Nanobody substitutions against a DUF4258 protein

The target is a DUF4258 domain-containing protein from Hyphomicrobiales.

Target sequence: MLKPVVYTDHANTVLLDRGLNPASVERVLREPQWIEPDRIDPAVVRYFGAVPERDGRYLRVAAVETPVNFRIASVFLDRRARPK

Starting nanobody, numbered sequentially rather than by an antibody scheme: QVQLVESGGGLVQAGDSLRLSCAASGRTEGIILMGWFRQALGKEREFVAVIRVLVGTTYYTDSVKGRFTISRDNAKNTVYLQMNSLKPEDTAVYYCARLSPNVRLDRFSPEDVDYWGQGTQVTVSS

All structures and outcomes here are computed predictions, and none has been checked by experiment.

1. In the binder's CDR3, Asn102 rests against target Pro37 and hydrogen-bonds to target Lys84. What does serine in place of Asn102 do? Predicted affinity is about the same, and the starting sequence remains the working design. The variant's pose is uncertain, but the asparagine seems to contribute little.

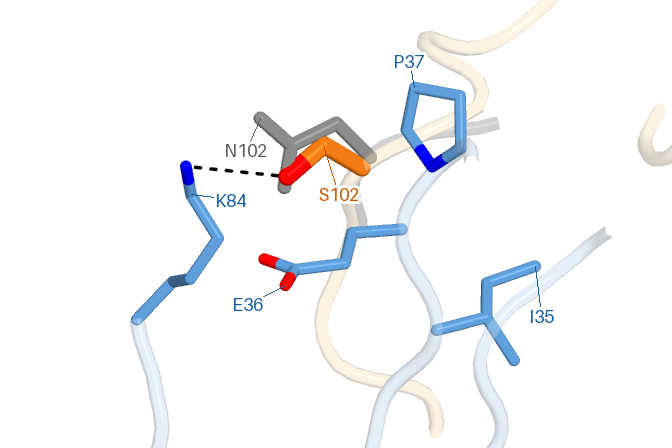
Serine in place of Asn102, with the old side chain gray, the new one orange, and target Ile35, Glu36, Pro37 and Lys84 blue. These views use one predicted model apiece and draw its polar contacts as dashes; only those that persist from model to model count as bonds in the text.

2. Binder Val103 lies against target Ile35, and their backbones share a hydrogen bond. How does tyrosine in place of Val103 fare? It is predicted to bind worse. No reliable pose emerges, though a large ring may fit poorly where two backbones meet.

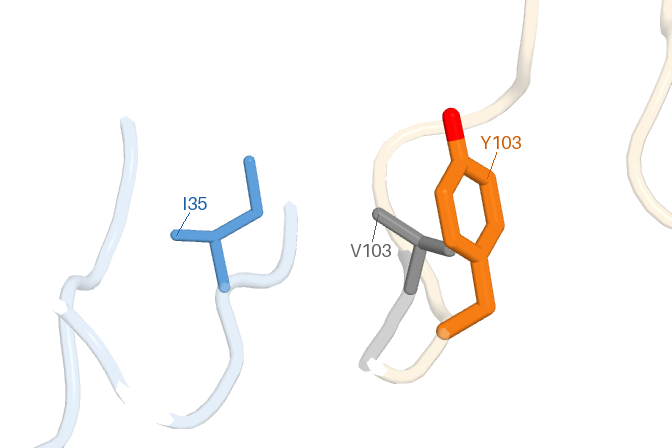
Tyrosine in place of Val103, beside target Ile35.

3. In CDR2, Leu54 touches target Glu65 and makes a backbone hydrogen bond to target Lys3. What if aspartate in place of Leu54 accompanies tyrosine in place of Val103? The pair is inferior by the score, with no dependable pose. Aspartate might repel target Glu65, but the tyrosine alone could explain the loss.

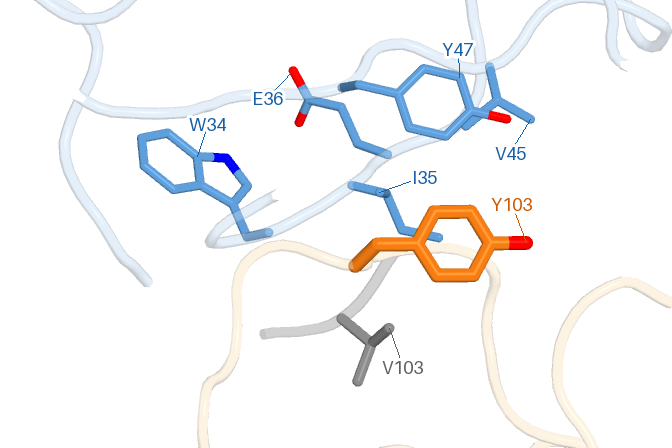
Tyrosine in place of Val103, overlaid on the earlier pose near target Ile35, Val45 and Tyr47.

4. Binder Arg52 hydrogen-bonds to the backbone of target Leu29 and Arg30 and touches target Pro32, while binder Pro101 meets target Pro37. What follows from tyrosine in place of Arg52 and serine in place of Pro101? Predicted affinity falls. Losing arginine's hydrogen bonds is a plausible cause, but the pose is unresolved and neither substitution is tested alone.

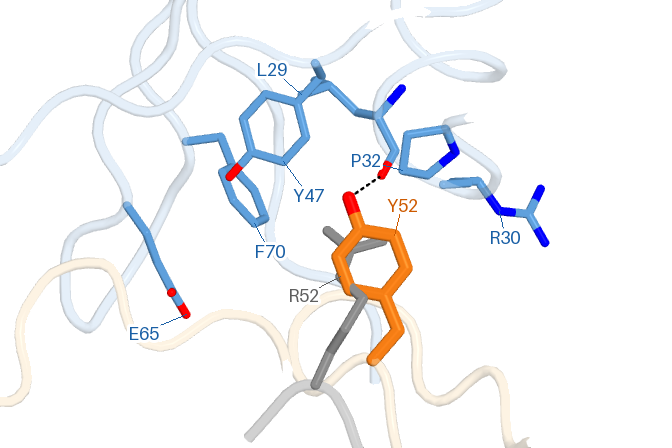
Tyrosine in place of Arg52, near target Leu29, Arg30 and Pro32.

5. Binder Leu54 contacts target Lys3 and Glu65, and its neighbor Val55 sits against target Phe70 with a backbone hydrogen bond to Glu65. What about phenylalanine in place of Leu54 and serine in place of Val55? Together they are expected to reduce affinity. The new contacts are uncertain; serine may give up nonpolar contact, or the ring may crowd the loop.

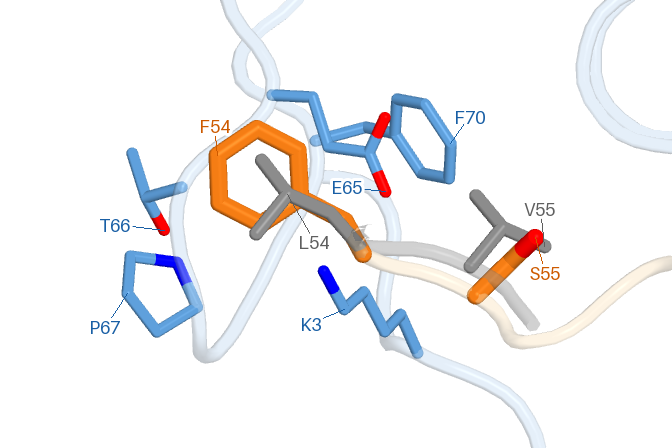
Phenylalanine in place of Leu54 and serine in place of Val55, overlaid on the earlier pose near target Lys3, Glu65 and Phe70.

6. Binder Arg104 lies along target Lys84 and hydrogen-bonds to its backbone. How does leucine in place of Arg104 combine with serine in place of Asn102? The combination is predicted to diminish binding and cannot be placed reliably. Since the serine was neutral in round 1, suspicion falls on leucine, whose side chain cannot hydrogen-bond.

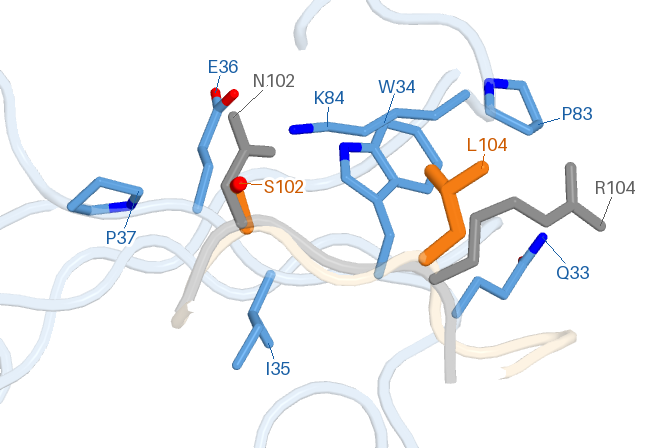
Serine in place of Asn102 and leucine in place of Arg104, overlaid on the earlier pose near target Pro37 and Lys84.

7. What happens with alanine in place of Pro101 and histidine in place of Arg104, where the old residues contact target Pro37 and Lys84 respectively? Predicted affinity hardly moves, so neither is kept. Ala101 only grazes the target. His104 keeps the bond to the backbone of target Lys84 and touches target Trp34, Pro83 and Lys84, while binder Arg107 gains a bond to that same backbone. Histidine may thus preserve a polar role that leucine cannot.

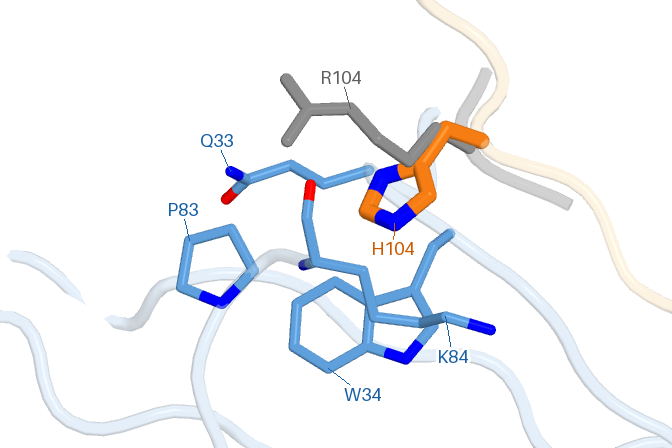
Histidine in place of Arg104, near target Trp34, Pro83 and Lys84.

8. Binder Pro101 still leans on target Pro37. What does leucine in place of Pro101 bring? This variant is predicted to bind far better and becomes the working design. Leu101 touches target Pro37 and adds a backbone-to-backbone hydrogen bond with target Glu36, although binder Asn102 loses its packing against Pro37. Replacing proline frees a backbone NH and probably lets CDR3 pair further along the target strand. Alanine brought no such gain in round 7, so the larger side chain may matter too.

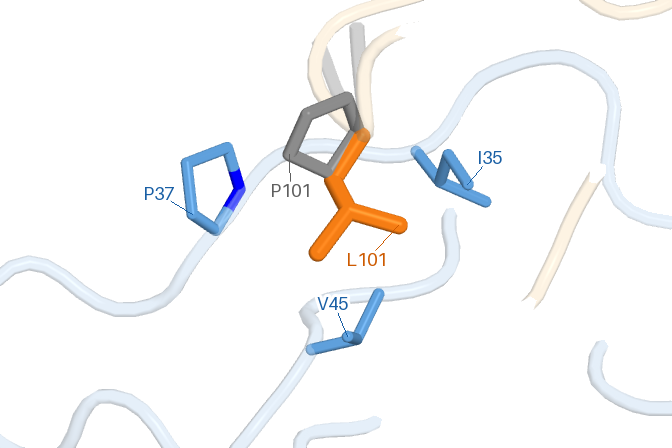
Leucine in place of Pro101, near target Ile35, Pro37 and Val45.

9. Binder Val55 and Leu101 make backbone hydrogen bonds to target Glu65 and Glu36 respectively. What comes of glycine in place of Val55 and valine in place of Leu101? Predicted affinity falls steeply, and no trustworthy pose results. Glycine may loosen CDR2, or valine's branching near the backbone may disturb CDR3.

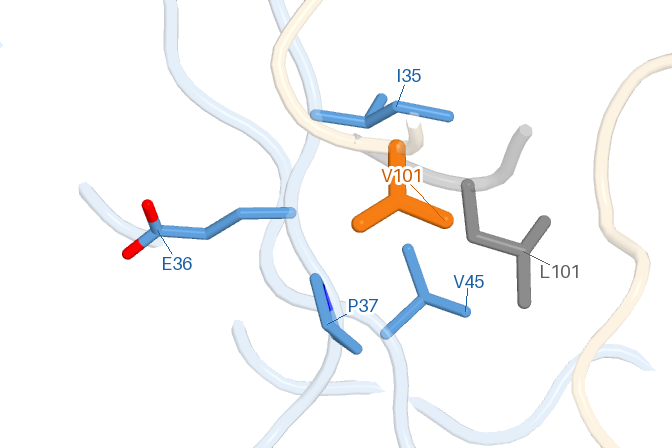
Valine in place of Leu101, near target Ile35, Glu36 and Pro37.

10. Binder Asn102 now only brushes target Ile35, Glu36, Pro37 and Lys84. What is the effect of arginine in place of Asn102? It is about level by the score and is not adopted. Arg102 lies against target Glu36 and Pro37 and forms a salt bridge with the glutamate, while binder Arg52 gains one with target Glu65. These added contacts do not explain the flat result.

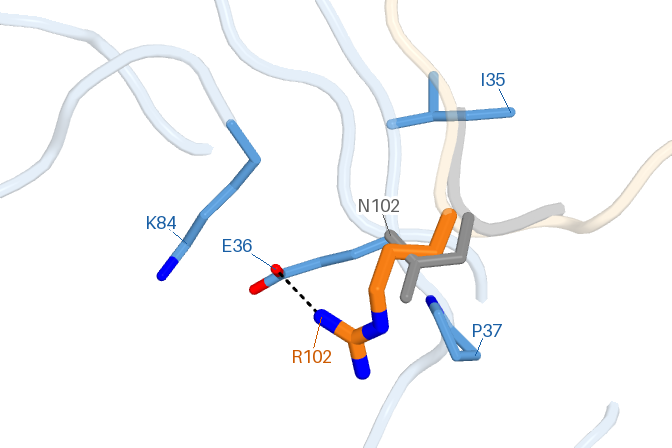
Arginine in place of Asn102, near target Glu36, Pro37 and Lys84.

11. Binder Val55 bonds through its backbone to target Glu65, and binder Thr57 scarcely reaches target Arg30. How do isoleucine in place of Val55 and arginine in place of Thr57 perform? They are expected to enhance affinity, and both enter the working design. Ile55 nestles against target Lys3 and Phe70, and Arg57 forms a salt bridge with target Glu31. Binder Arg52 trades its contact with target Pro32 for a salt bridge to Glu65, and binder Leu105 gains contact with target Trp34 and Ile35. Extra nonpolar surface and charge pairing could each contribute.

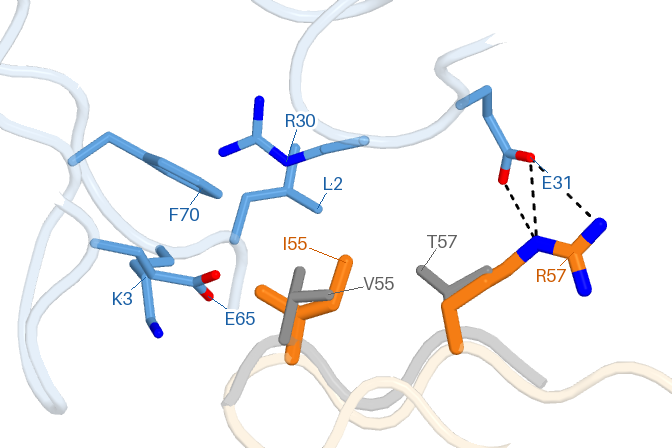
Isoleucine in place of Val55 and arginine in place of Thr57, near target Lys3, Glu31 and Phe70.

12. Binder Arg52 now engages target Leu29, Arg30 and Glu65, whereas binder Asp106 just skims target Gln33. What results from glutamine in place of Arg52 and tyrosine in place of Asp106? The variant is far inferior by the score and has no settled pose. Shorter, neutral glutamine cannot keep the salt bridge, a likely cost, though the tyrosine may share the blame.

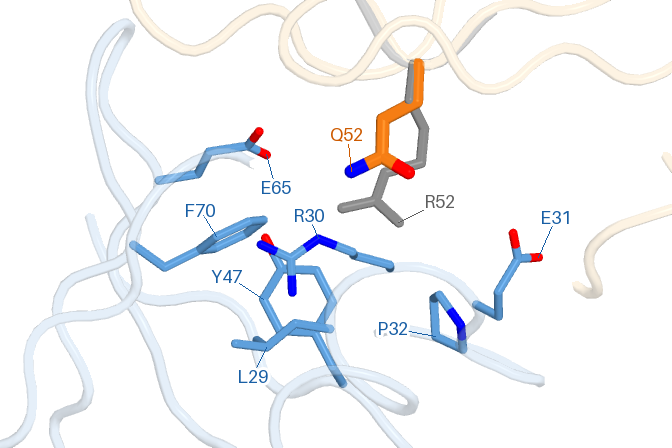
Glutamine in place of Arg52, overlaid on the earlier pose near target Leu29, Arg30 and Glu65.

13. Binder Leu101 pairs with the backbone of target Glu36, and binder Arg104 bonds to that of target Lys84. What of tyrosine in place of Leu101 and phenylalanine in place of Arg104? They are predicted to diminish binding greatly. The geometry is unclear, but tyrosine may be too bulky, and phenylalanine, like leucine in round 6, offers no side-chain hydrogen bond.

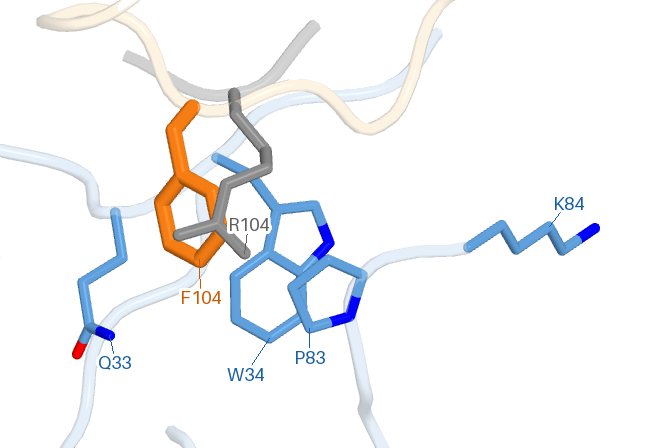
Phenylalanine in place of Arg104, near target Trp34, Pro83 and Lys84.

14. In the working design, Asn102 again hydrogen-bonds to target Lys84. Does affinity shift with phenylalanine in place of Asn102 and tyrosine in place of Leu101? This pair is predicted to bind much worse, with no convincing pose. The tyrosine shared with round 13 may disrupt strand pairing, although it is never tested alone.

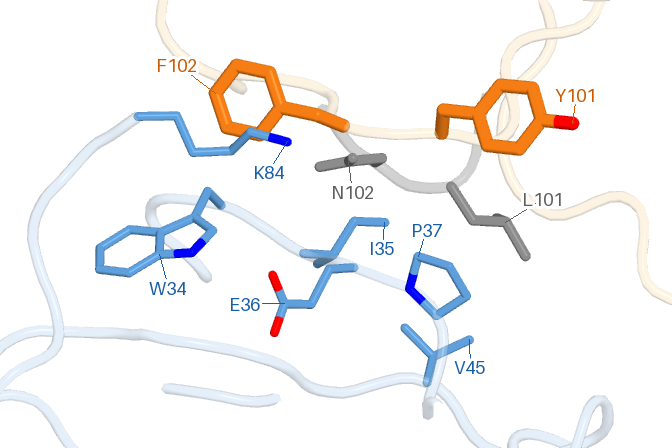
Phenylalanine in place of Asn102 and tyrosine in place of Leu101, overlaid on the earlier pose near target Glu36, Pro37 and Lys84.

15. Binder Arg52 holds target Leu29, Arg30 and Glu65, and binder Ile55 touches target Lys3 and Phe70. What do asparagine in place of Arg52 and tyrosine in place of Ile55 do? Predicted affinity falls sharply, and the contacts cannot be assigned with confidence. Every replacement of Arg52 has accompanied a loss, suggesting that its reach and charge matter, but each came with a second substitution.

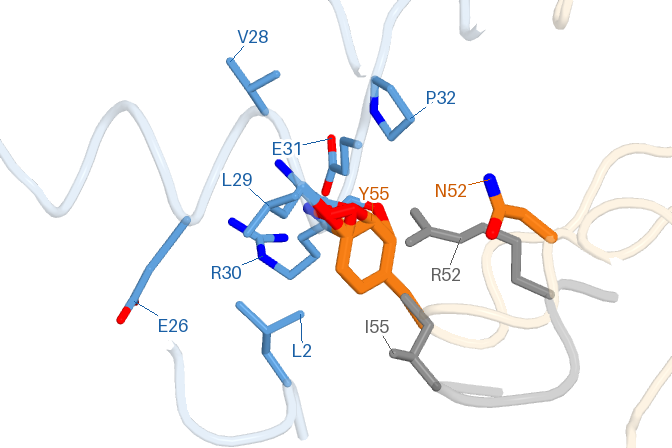
Asparagine in place of Arg52 and tyrosine in place of Ile55, with target Leu29, Arg30, Glu31 and Pro32.

16. Binder Asn102 bonds to target Lys84, while binder Leu105 covers target Pro32 through Ile35 and pairs with the backbone of target Gln33. How do arginine in place of Asn102 and phenylalanine in place of Leu105 fare? Predicted affinity rises, and both are carried forward. Arg102 touches target Pro37 and forms a salt bridge with target Glu36, though it nears the like charge of target Lys84. Phe105 keeps leucine's contacts, and Ile31 in CDR1 now meets target Val45. The ring may fill its site more fully, since arginine alone was neutral in round 10, but that was in a different working design.

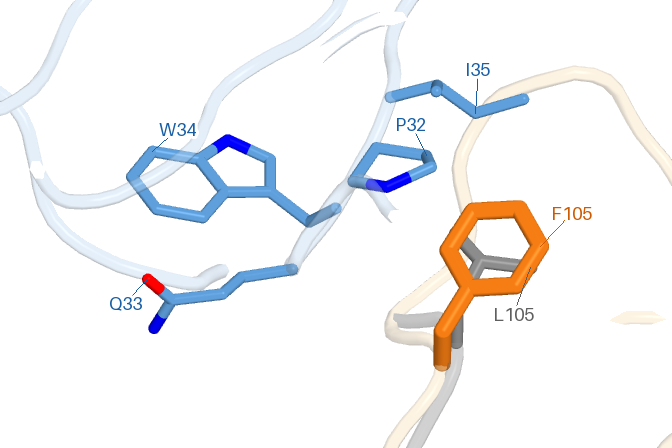
Phenylalanine in place of Leu105, beside target Pro32, Gln33, Trp34 and Ile35.

The best design overall carries Ile55, Arg57, Leu101, Arg102 and Phe105, and is predicted to bind far better than the start: QVQLVESGGGLVQAGDSLRLSCAASGRTEGIILMGWFRQALGKEREFVAVIRVLIGRTYYTDSVKGRFTISRDNAKNTVYLQMNSLKPEDTAVYYCARLSLRVRFDRFSPEDVDYWGQGTQVTVSS

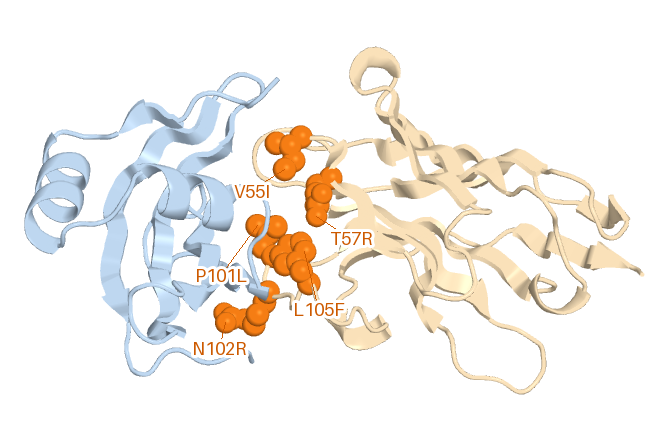
The final complex, with the target pale blue, the binder pale orange and the substituted side chains as orange spheres.

The predictions favor a CDR3 whose backbone at positions 101, 103 and 105 pairs with target Glu36, Ile35 and Gln33. Leucine at 101 gives the clearest single gain, compact valine suits 103, and 105 takes a large nonpolar side chain. Position 104 appears to prefer a hydrogen-bond donor near target Lys84, while 102 accepts asparagine, serine or arginine. In CDR2, they favor arginines at 52 and 57 facing target Glu65 and Glu31, and aliphatic residues at 54 and 55 beside target Pro67 and Phe70.

They disfavor proline at binder position 101 and tyrosine at 103. Less certainly, because the evidence comes from paired substitutions, they argue against replacing Arg52 or Leu54, and against tyrosine at 101, a purely nonpolar residue at 104, or glycine, serine or tyrosine at 55.